# Nanobody variants against a bacterial DUF4926 protein

Target, a bacterial DUF4926 domain-containing protein: MLQVGTLIRVIYPEYAVGIYGELQAEEKSGRWIVKLLKNPLEDEDDNEPLLLSLEESDFEVASTAEE

Starting binder, a 126-residue nanobody (VHH): EVQLVESGGGLVQPGGSLRLSCAASGFTINKRTVIHWVRRAPGKGEELVARIDLIVGKTYYADSVKGRFTISADISKNTAYLQMNSLRVEDTAVYYCARSRINNIHFGNIDYINHWGQGTLVTVSS

A model of the two together, with the target as the first chain:
Amino acid sequence: MLQVGTLIRVIYPEYAVGIYGELQAEEKSGRWIVKLLKNPLEDEDDNEPLLLSLEESDFEVASTAEE
Amino acid sequence: EVQLVESGGGLVQPGGSLRLSCAASGFTINKRTVIHWVRRAPGKGEELVARIDLIVGKTYYADSVKGRFTISADISKNTAYLQMNSLRVEDTAVYYCARSRINNIHFGNIDYINHWGQGTLVTVSS
Repeated sequence: MLQVGTLIRVIYPEYAVGIYGELQAEEKSGRWIVKLLKNPLEDEDDNEPLLLSLEESDFEVASTAEE
Repeated sequence: EVQLVESGGGLVQPGGSLRLSCAASGFTINKRTVIHWVRRAPGKGEELVARIDLIVGKTYYADSVKGRFTISADISKNTAYLQMNSLRVEDTAVYYCARSRINNIHFGNIDYINHWGQGTLVTVSS
């Protein structure tokens, strides 16, 4: 069951594939706002987490044994 | 404090061109930045005109402006642009530059805009 705080792994978009994230909010459209736990861009600004709007098909629920 | 200041609006004849600028301060336009141009015509609601997702350089345009308008950003100047060509009377509106902190936004959705500029008026009239 998806809910705020659920740990997920990104499937899409390509630049974030494999990155773990946490569900932050459900949108009216049925999409989710996801906070990435690691910055996939590897740029100089790591102080602000990357937030994505994802469909359920864009991620999979992660086990607690993973990061 | 985050600020977006639009400029470049004015009166232009149908078929003409204008280039709008959006100067950012209080943050750096970078790869995680999403910049929108939204317009509001008199008596109408807000219409997303264009969006650029700088992570991959992906752009979106409203069907009403596709092929005529081009969104871009110059990171070295911390400024975004909207090049408007082949202007029509129906393009008359106040044009706002806006930023969102959420990436991978579905086209047409303006619910995630965190910061808005004050707008610049574009009037297309003969």

The site had three parts. A strand surface on the target, including E27, I33 and L51 to S53, met the binder's CDR3. A hydrophobic patch formed by target Y15, L41 and L50 met CDR2. An acidic target loop, running from D43 to E48, faced CDR1 and an arginine from CDR3. Residues are numbered sequentially along each chain, not by an antibody scheme.

All structures and outcomes here were computed, so they are plausible predictions that no measurement has verified. Each step changed the parent, meaning the best design up to that point, and was compared with it.

## CDR1 at the acidic loop, CDR3 on the strands

Step 1, R32K in CDR1, made no appreciable difference in silico. The arginine had formed a salt bridge with target D43, rested against D45 and hydrogen-bonded to the backbone of D45 and E48. The lysine bonded to the backbone of target D46 and E48 and lay against L50. Nearby, binder N30 gained a hydrogen bond to target D46, and binder K31 took over the salt bridge to D43. The acidic loop seemed to have traded one set of polar partners for an equivalent one. The starting design remained the parent.

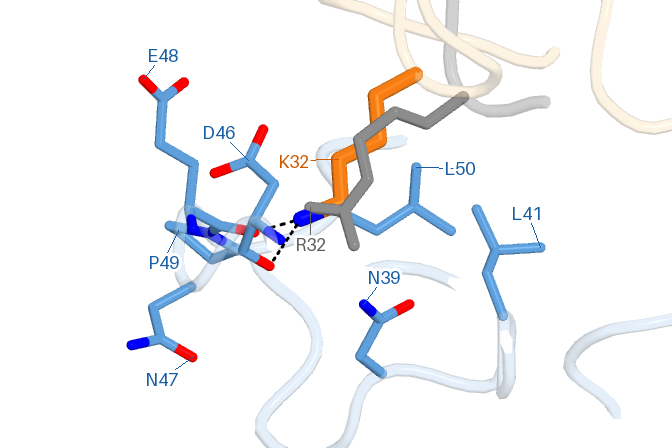
R32K near target D46, E48 and L50, with the old side chain in gray, the new one in orange and target residues in blue. In every panel, a dashed line is a polar contact in that particular model; only those that persist from model to model count as bonds in the text.

Step 2 combined N30S in CDR1 with N104L in CDR3, and the pair was expected to hurt badly. Binder N30 had only grazed target D45. Binder N104 had sat against target P13, bonding through its backbone to R31 and through its side chain to the backbone of S53. The variant could not be placed reliably on the target. Leucine has no amide to satisfy a backbone group, which may have mattered, but the two changes were not separated. Both were dropped.

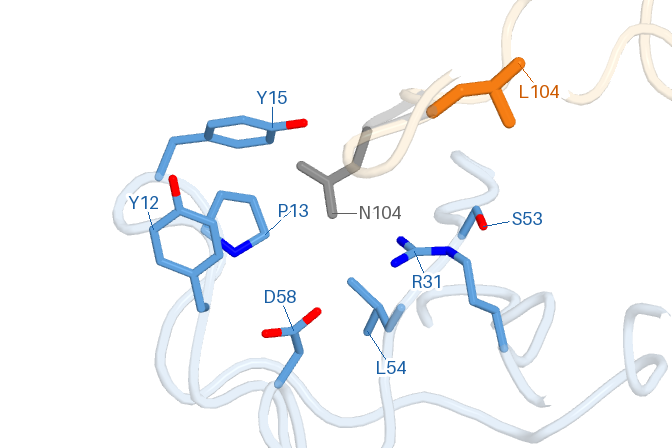
N104L among target P13, R31 and S53.

In step 3, the CDR3 changes I102T and Y112K underperformed severely in silico. Binder I102 had lain across target I33, L51, L52 and S53, while binder Y112 had covered E27 and I33 and hydrogen-bonded to E27. No dependable complex was predicted for the variant. Although lysine might have suited the glutamate, both changes made the surface facing target I33 more polar, a plausible cause of the loss. The parent was retained.

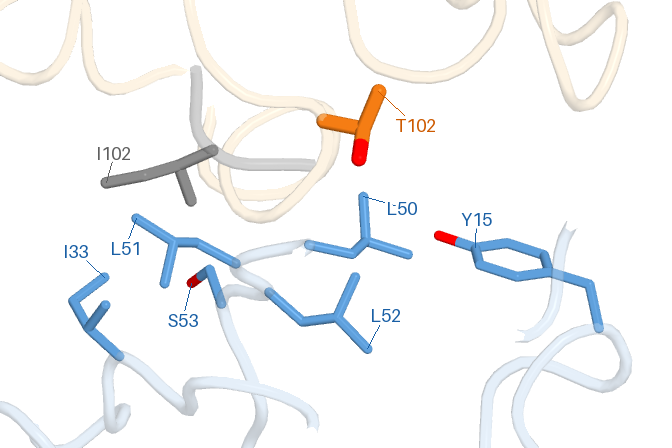
I102T, overlaid on the parent's pose, beside target I33, L51, L52 and S53.

Step 4 paired R32K with I110L in CDR3 and outperformed the parent in silico. Binder K32 again exchanged the arginine's contacts with target D43 and D45 for a bond to the D46 backbone, keeping the one to E48. Binder N30 gained contact with target E44 and a hydrogen bond to D46. Since R32K alone had been neutral, the gain pointed to I110L or to the combination. Neither residue at position 110 touched the target consistently, so the contacts did not explain it. Both changes were carried forward in the new parent.

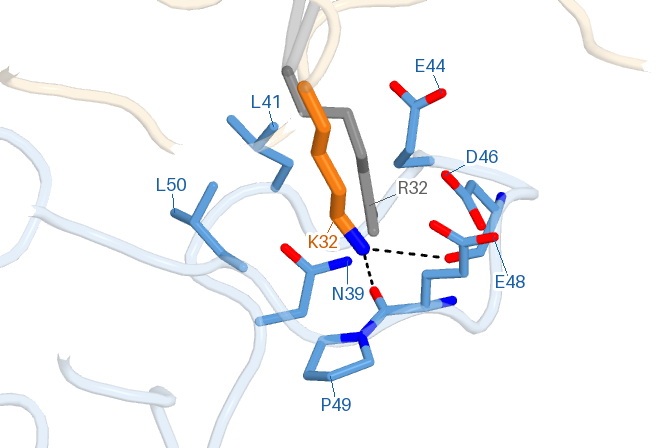
R32K beside target E44, D46, E48 and L50.

## The hydrophobic patch and the strand edge

Step 5 introduced I55R in CDR2 and R101H in CDR3, which together were expected to hurt greatly. Binder I55 had nestled against target Y15, L41 and L50, and binder R101 had formed salt bridges with target D46 and E48. The variant's position was too uncertain to assign contacts. It both brought a long, charged side chain to a hydrophobic patch and withdrew a positive charge from the acidic loop, and this step alone could not apportion the damage. Neither change was kept.

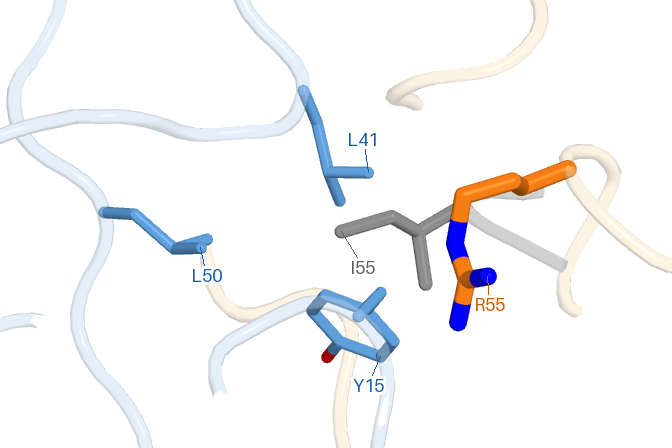
I55R at target Y15, L41 and L50.

Step 6, N103I in CDR3, underperformed in silico. The backbone of binder N103 had hydrogen-bonded to the backbone of target L51 and S53, much as neighboring strands pair. Isoleucine preserved those bonds and added contact with target Y15, L50 and L52, while binder K32 gained a salt bridge to target D46. However, binder I55 lost touch with target L50. The branched newcomer may have crowded a patch that CDR2 already occupied, so extra hydrophobic contact brought no net benefit. N103 stayed.

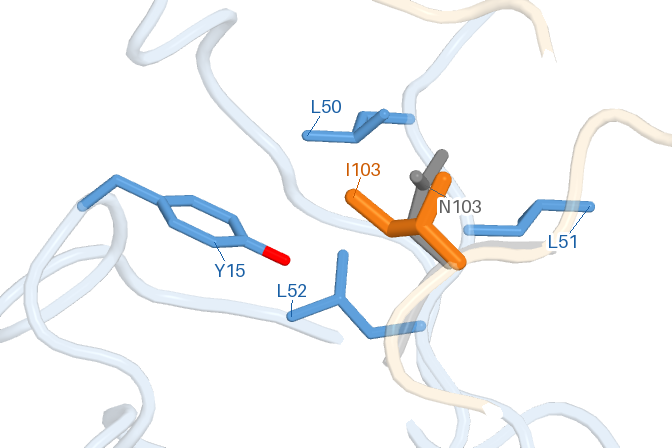
N103I next to target Y15, L50, L51 and L52.

With I55F, step 7 underperformed by a wide margin in silico and was discarded. Where isoleucine had fitted against target Y15, L41 and L50, phenylalanine yielded no trustworthy arrangement of the two proteins. This single change showed that being hydrophobic was not sufficient at position 55. The large, rigid ring probably needed more room than the patch offered.

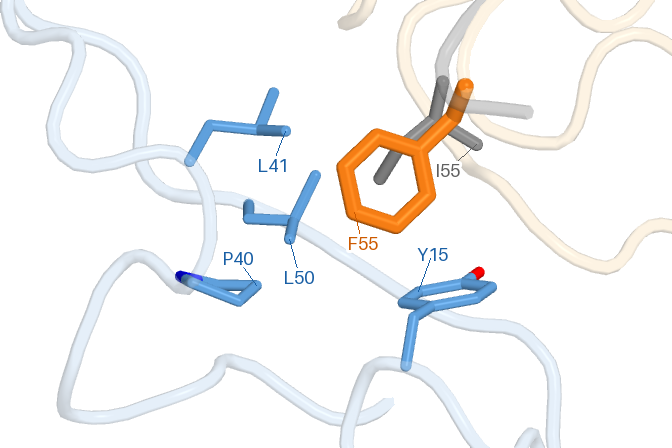
I55F beside target Y15, P40, L41 and L50.

Step 8 tried I55L, which was expected to hurt, though less than phenylalanine. Leucine reached the same target residues, Y15, L41 and L50. Elsewhere, binder N103 gained contact with target L50, and binder N30 lost contact with target E44. These small shifts did not clearly account for the result. Because leucine and isoleucine differ in branching and not in size, the patch may have been sensitive to shape. The parent kept I55.

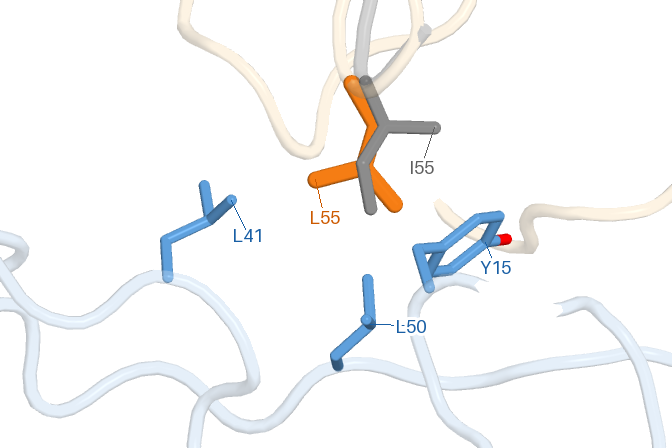
I55L against target Y15, L41 and L50.

Step 9 joined V56D in CDR2 to N104G in CDR3 and came out about level with the parent in silico. Aspartate leaned on target Y15 as valine had. Glycine kept the backbone hydrogen bond to target R31 but gave up the contact with P13 and the bond to S53, and binder N30 lost touch with target E44. Unless the two changes offset each other, the asparagine side chain was dispensable. Any harm from leucine in step 2 was therefore more likely a matter of bulk than of a missing bond. The parent was unchanged.

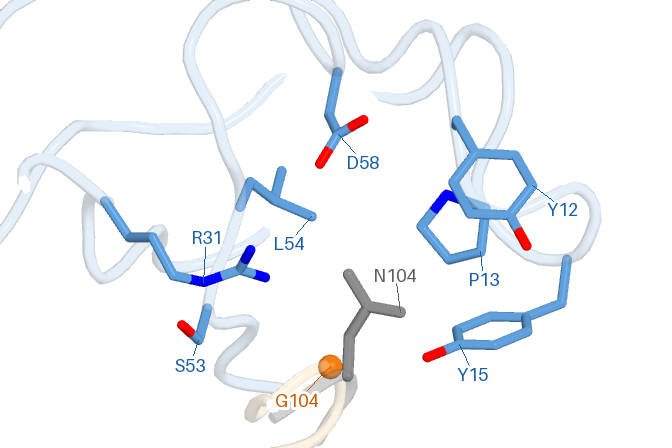
N104G near target P13, R31 and S53.

## The strand surface around target I33

In step 10, I55L together with I102M was expected to hurt severely. In the parent, binder I55 had occupied the hydrophobic patch, and binder I102 had covered target I33 and L51 to S53. The variant had no reliably predicted binding mode. I55L alone had done less harm, so I102M probably added to the loss. A longer, more flexible methionine may have fitted the strands less snugly than a compact isoleucine. Both changes were set aside.

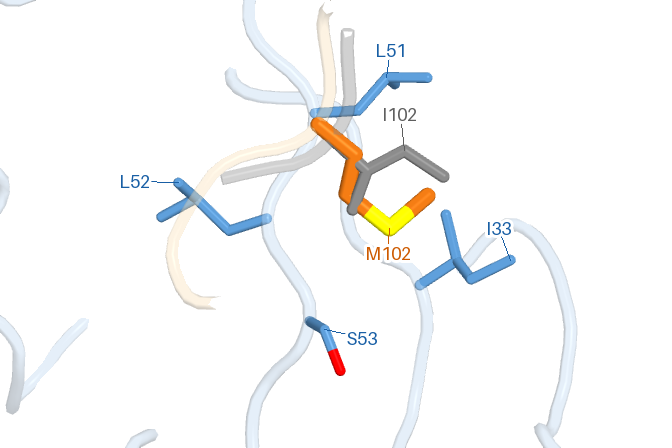
I102M over target I33, L51, L52 and S53.

Step 11, I102T with N104W, underperformed heavily in silico and was not carried forward. Its contacts could not be established. Threonine put a hydroxyl where binder I102 had met target I33 and L51, while tryptophan put a very large ring system where binder N104 had fitted beside target P13 and S53. Lost hydrophobic contact, crowding or both could have been responsible.

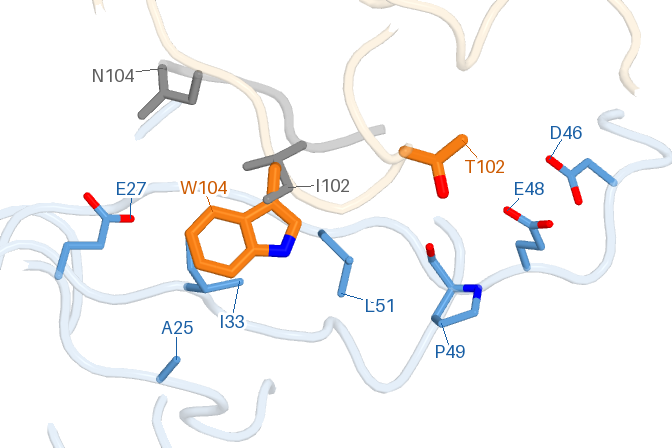
N104W and I102T, overlaid on the parent's pose, with target E27, I33, E48 and L51.

The CDR3 pair in step 12, I105S and Y112A, was expected to hurt a great deal. Binder I105 had only brushed target S53, whereas binder Y112 had lain over target E27 and I33. No convincing complex emerged. Removing the tyrosine ring could have left I33 partly uncovered, but I105S could also have disturbed the shape of the loop. The parent stood.

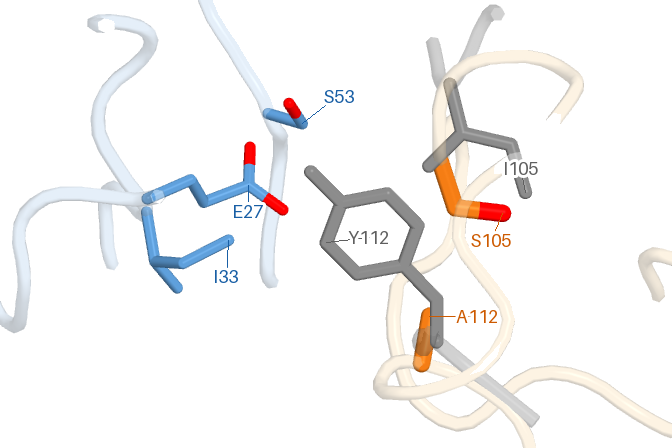
Y112A and I105S near target E27, I33 and S53.

## CDR3 at the acidic loop

Step 13 combined V56A in CDR2 with R101D in CDR3 and strongly underperformed in silico. Alanine still touched target Y15. Aspartate lost the arginine's salt bridges to target D46 and E48 and merely skimmed L51. In CDR1, binder N30 lost its contacts with target E44 and D46, and binder K32 swapped its bond to the D46 backbone for a salt bridge. Repulsion between the new carboxylate and the acidic loop was the likeliest explanation, although V56A was not tested alone. Neither change was adopted.

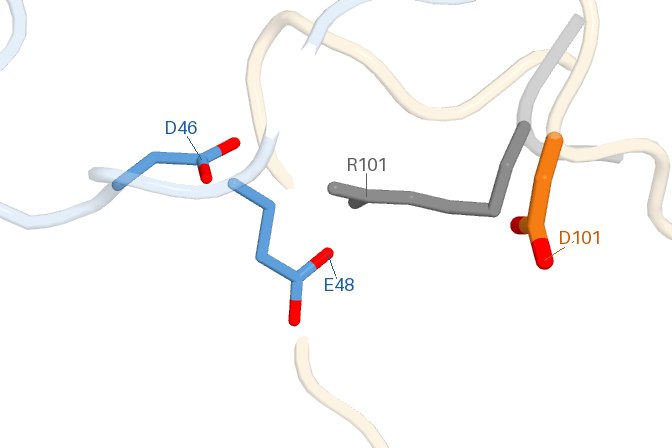
R101D opposite target D46 and E48.

Step 14, R101H alone, was expected neither to help nor to hurt appreciably. Histidine also lost the salt bridges and made only glancing contact with target L51. Binder K32 again switched to a salt bridge with target D46, perhaps compensating, and binder N30 lost contact with target E44. Position 101 thus appeared to tolerate a mostly neutral side chain. In hindsight, this also implicated I55R, alone or in combination, in the result of step 5. The parent kept R101.

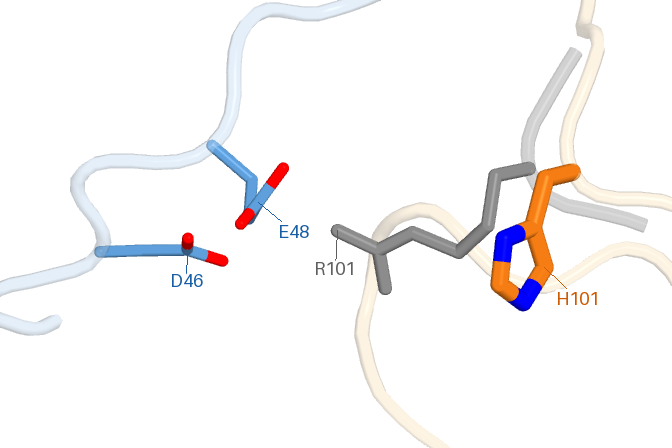
R101H opposite target D46 and E48.

## The flanks at target E27 and Y15

In step 15, Y112L in CDR3 outperformed the parent in silico. Leucine stayed in contact with target E27 and I33 but could not make the tyrosine's hydrogen bond to E27. Binder N103 gained contact with target L50, and binder H106 lost a hydrogen bond to target R31. Nonpolar cover for I33 therefore seemed to matter more than the hydroxyl, a reading consistent with the earlier variants containing lysine or alanine here. This variant became the parent.

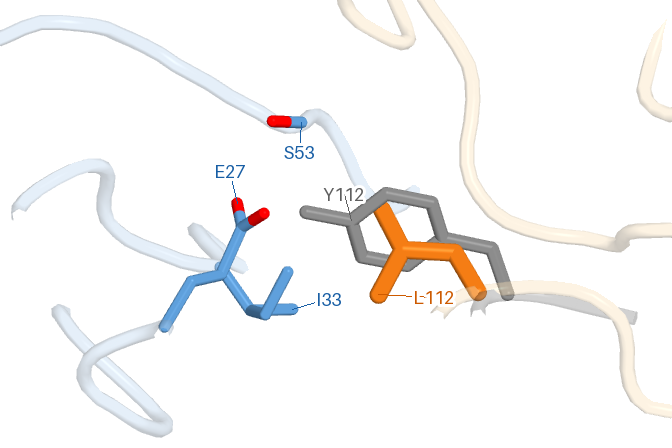
Y112L beside target E27, I33 and S53.

Step 16 made the neighboring CDR2 changes I55A and V56W, and they were expected to help. Alanine still touched target Y15 and L41 but no longer reached L50, while tryptophan extended the valine's contact with target Y15 to E14. In CDR1, binder N30, K31 and K32 gained contacts with target D43, L41 and L50, respectively. Binder L112 lost touch with target E27. Moving bulk from a confined position to the edge of the patch may have let CDR1 settle closer, but neither change could be credited separately. Both passed into the new parent.

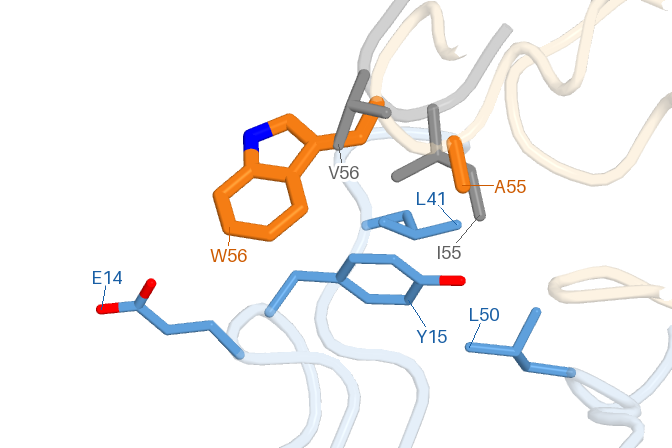
I55A and V56W at target E14, Y15, L41 and L50.

Step 17, W56L in CDR2 with N104I in CDR3, underperformed drastically in silico. Binder W56 had spanned target E14 and Y15, and binder N104 had engaged target P13, R31 and S53. The variant could not be positioned with any certainty. Leucine offered less surface than tryptophan, and isoleucine may have crowded the strand edge, but their effects could not be disentangled. Both changes were rejected.

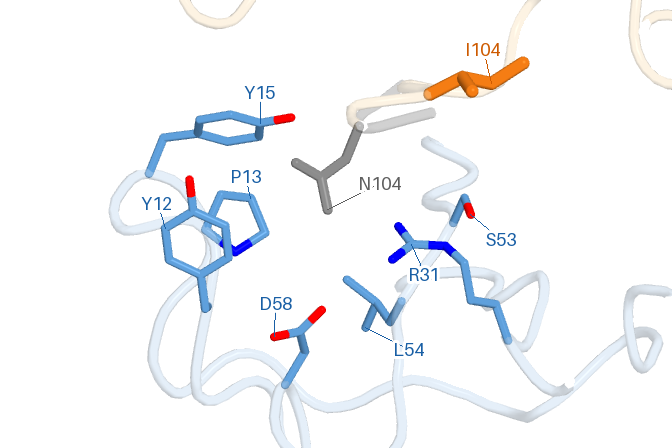
N104I, overlaid on the parent's pose, near target P13, R31 and S53.

## The whole interface

The best design overall came from step 16 and carried R32K, I55A, V56W, I110L and Y112L. It far outperformed the starting nanobody in silico, and its interface was predicted with confidence.

Final sequence: EVQLVESGGGLVQPGGSLRLSCAASGFTINKKTVIHWVRRAPGKGEELVARIDLAWGKTYYADSVKGRFTISADISKNTAYLQMNSLRVEDTAVYYCARSRINNIHFGNLDLINHWGQGTLVTVSS

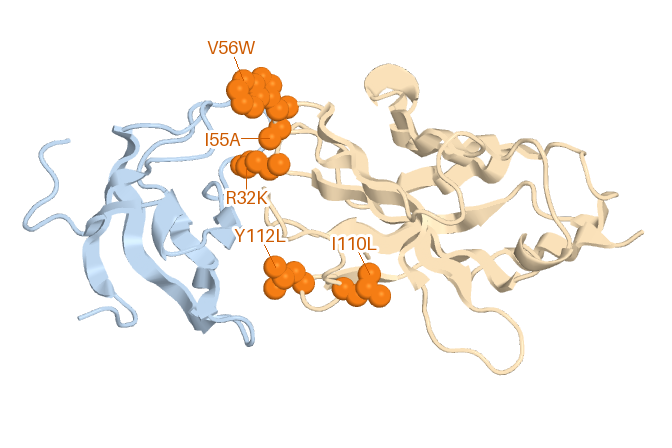
The whole final complex, with the target in pale blue, the binder in pale orange and the side chains that differ from the start as orange spheres.

On the target's strands, the predictions favored a CDR3 that paired its backbone at position 103 with target L51 and S53 and covered target I33 with medium-sized hydrophobic side chains, namely binder I102 and L112. Asparagine was preferred to isoleucine at binder position 103. Position 104 accommodated asparagine or glycine. Bulky hydrophobic residues at 104, threonine or methionine at 102, and lysine or alanine at 112 appeared only in much poorer designs, though always alongside another change.

At the hydrophobic patch, the favored arrangement was a small residue at binder position 55 combined with a broad aromatic one at 56, lying over target E14 and Y15. Isoleucine also served at 55, whereas leucine, phenylalanine and probably arginine were choices to avoid.

Along the acidic loop, the predictions favored hydrogen-bond donors and positive charges, supplied by binder N30, K31, K32 and R101 facing target D43, D46 and E48. Individual salt bridges there appeared replaceable, and the likely thing to avoid was a negative charge at binder position 101.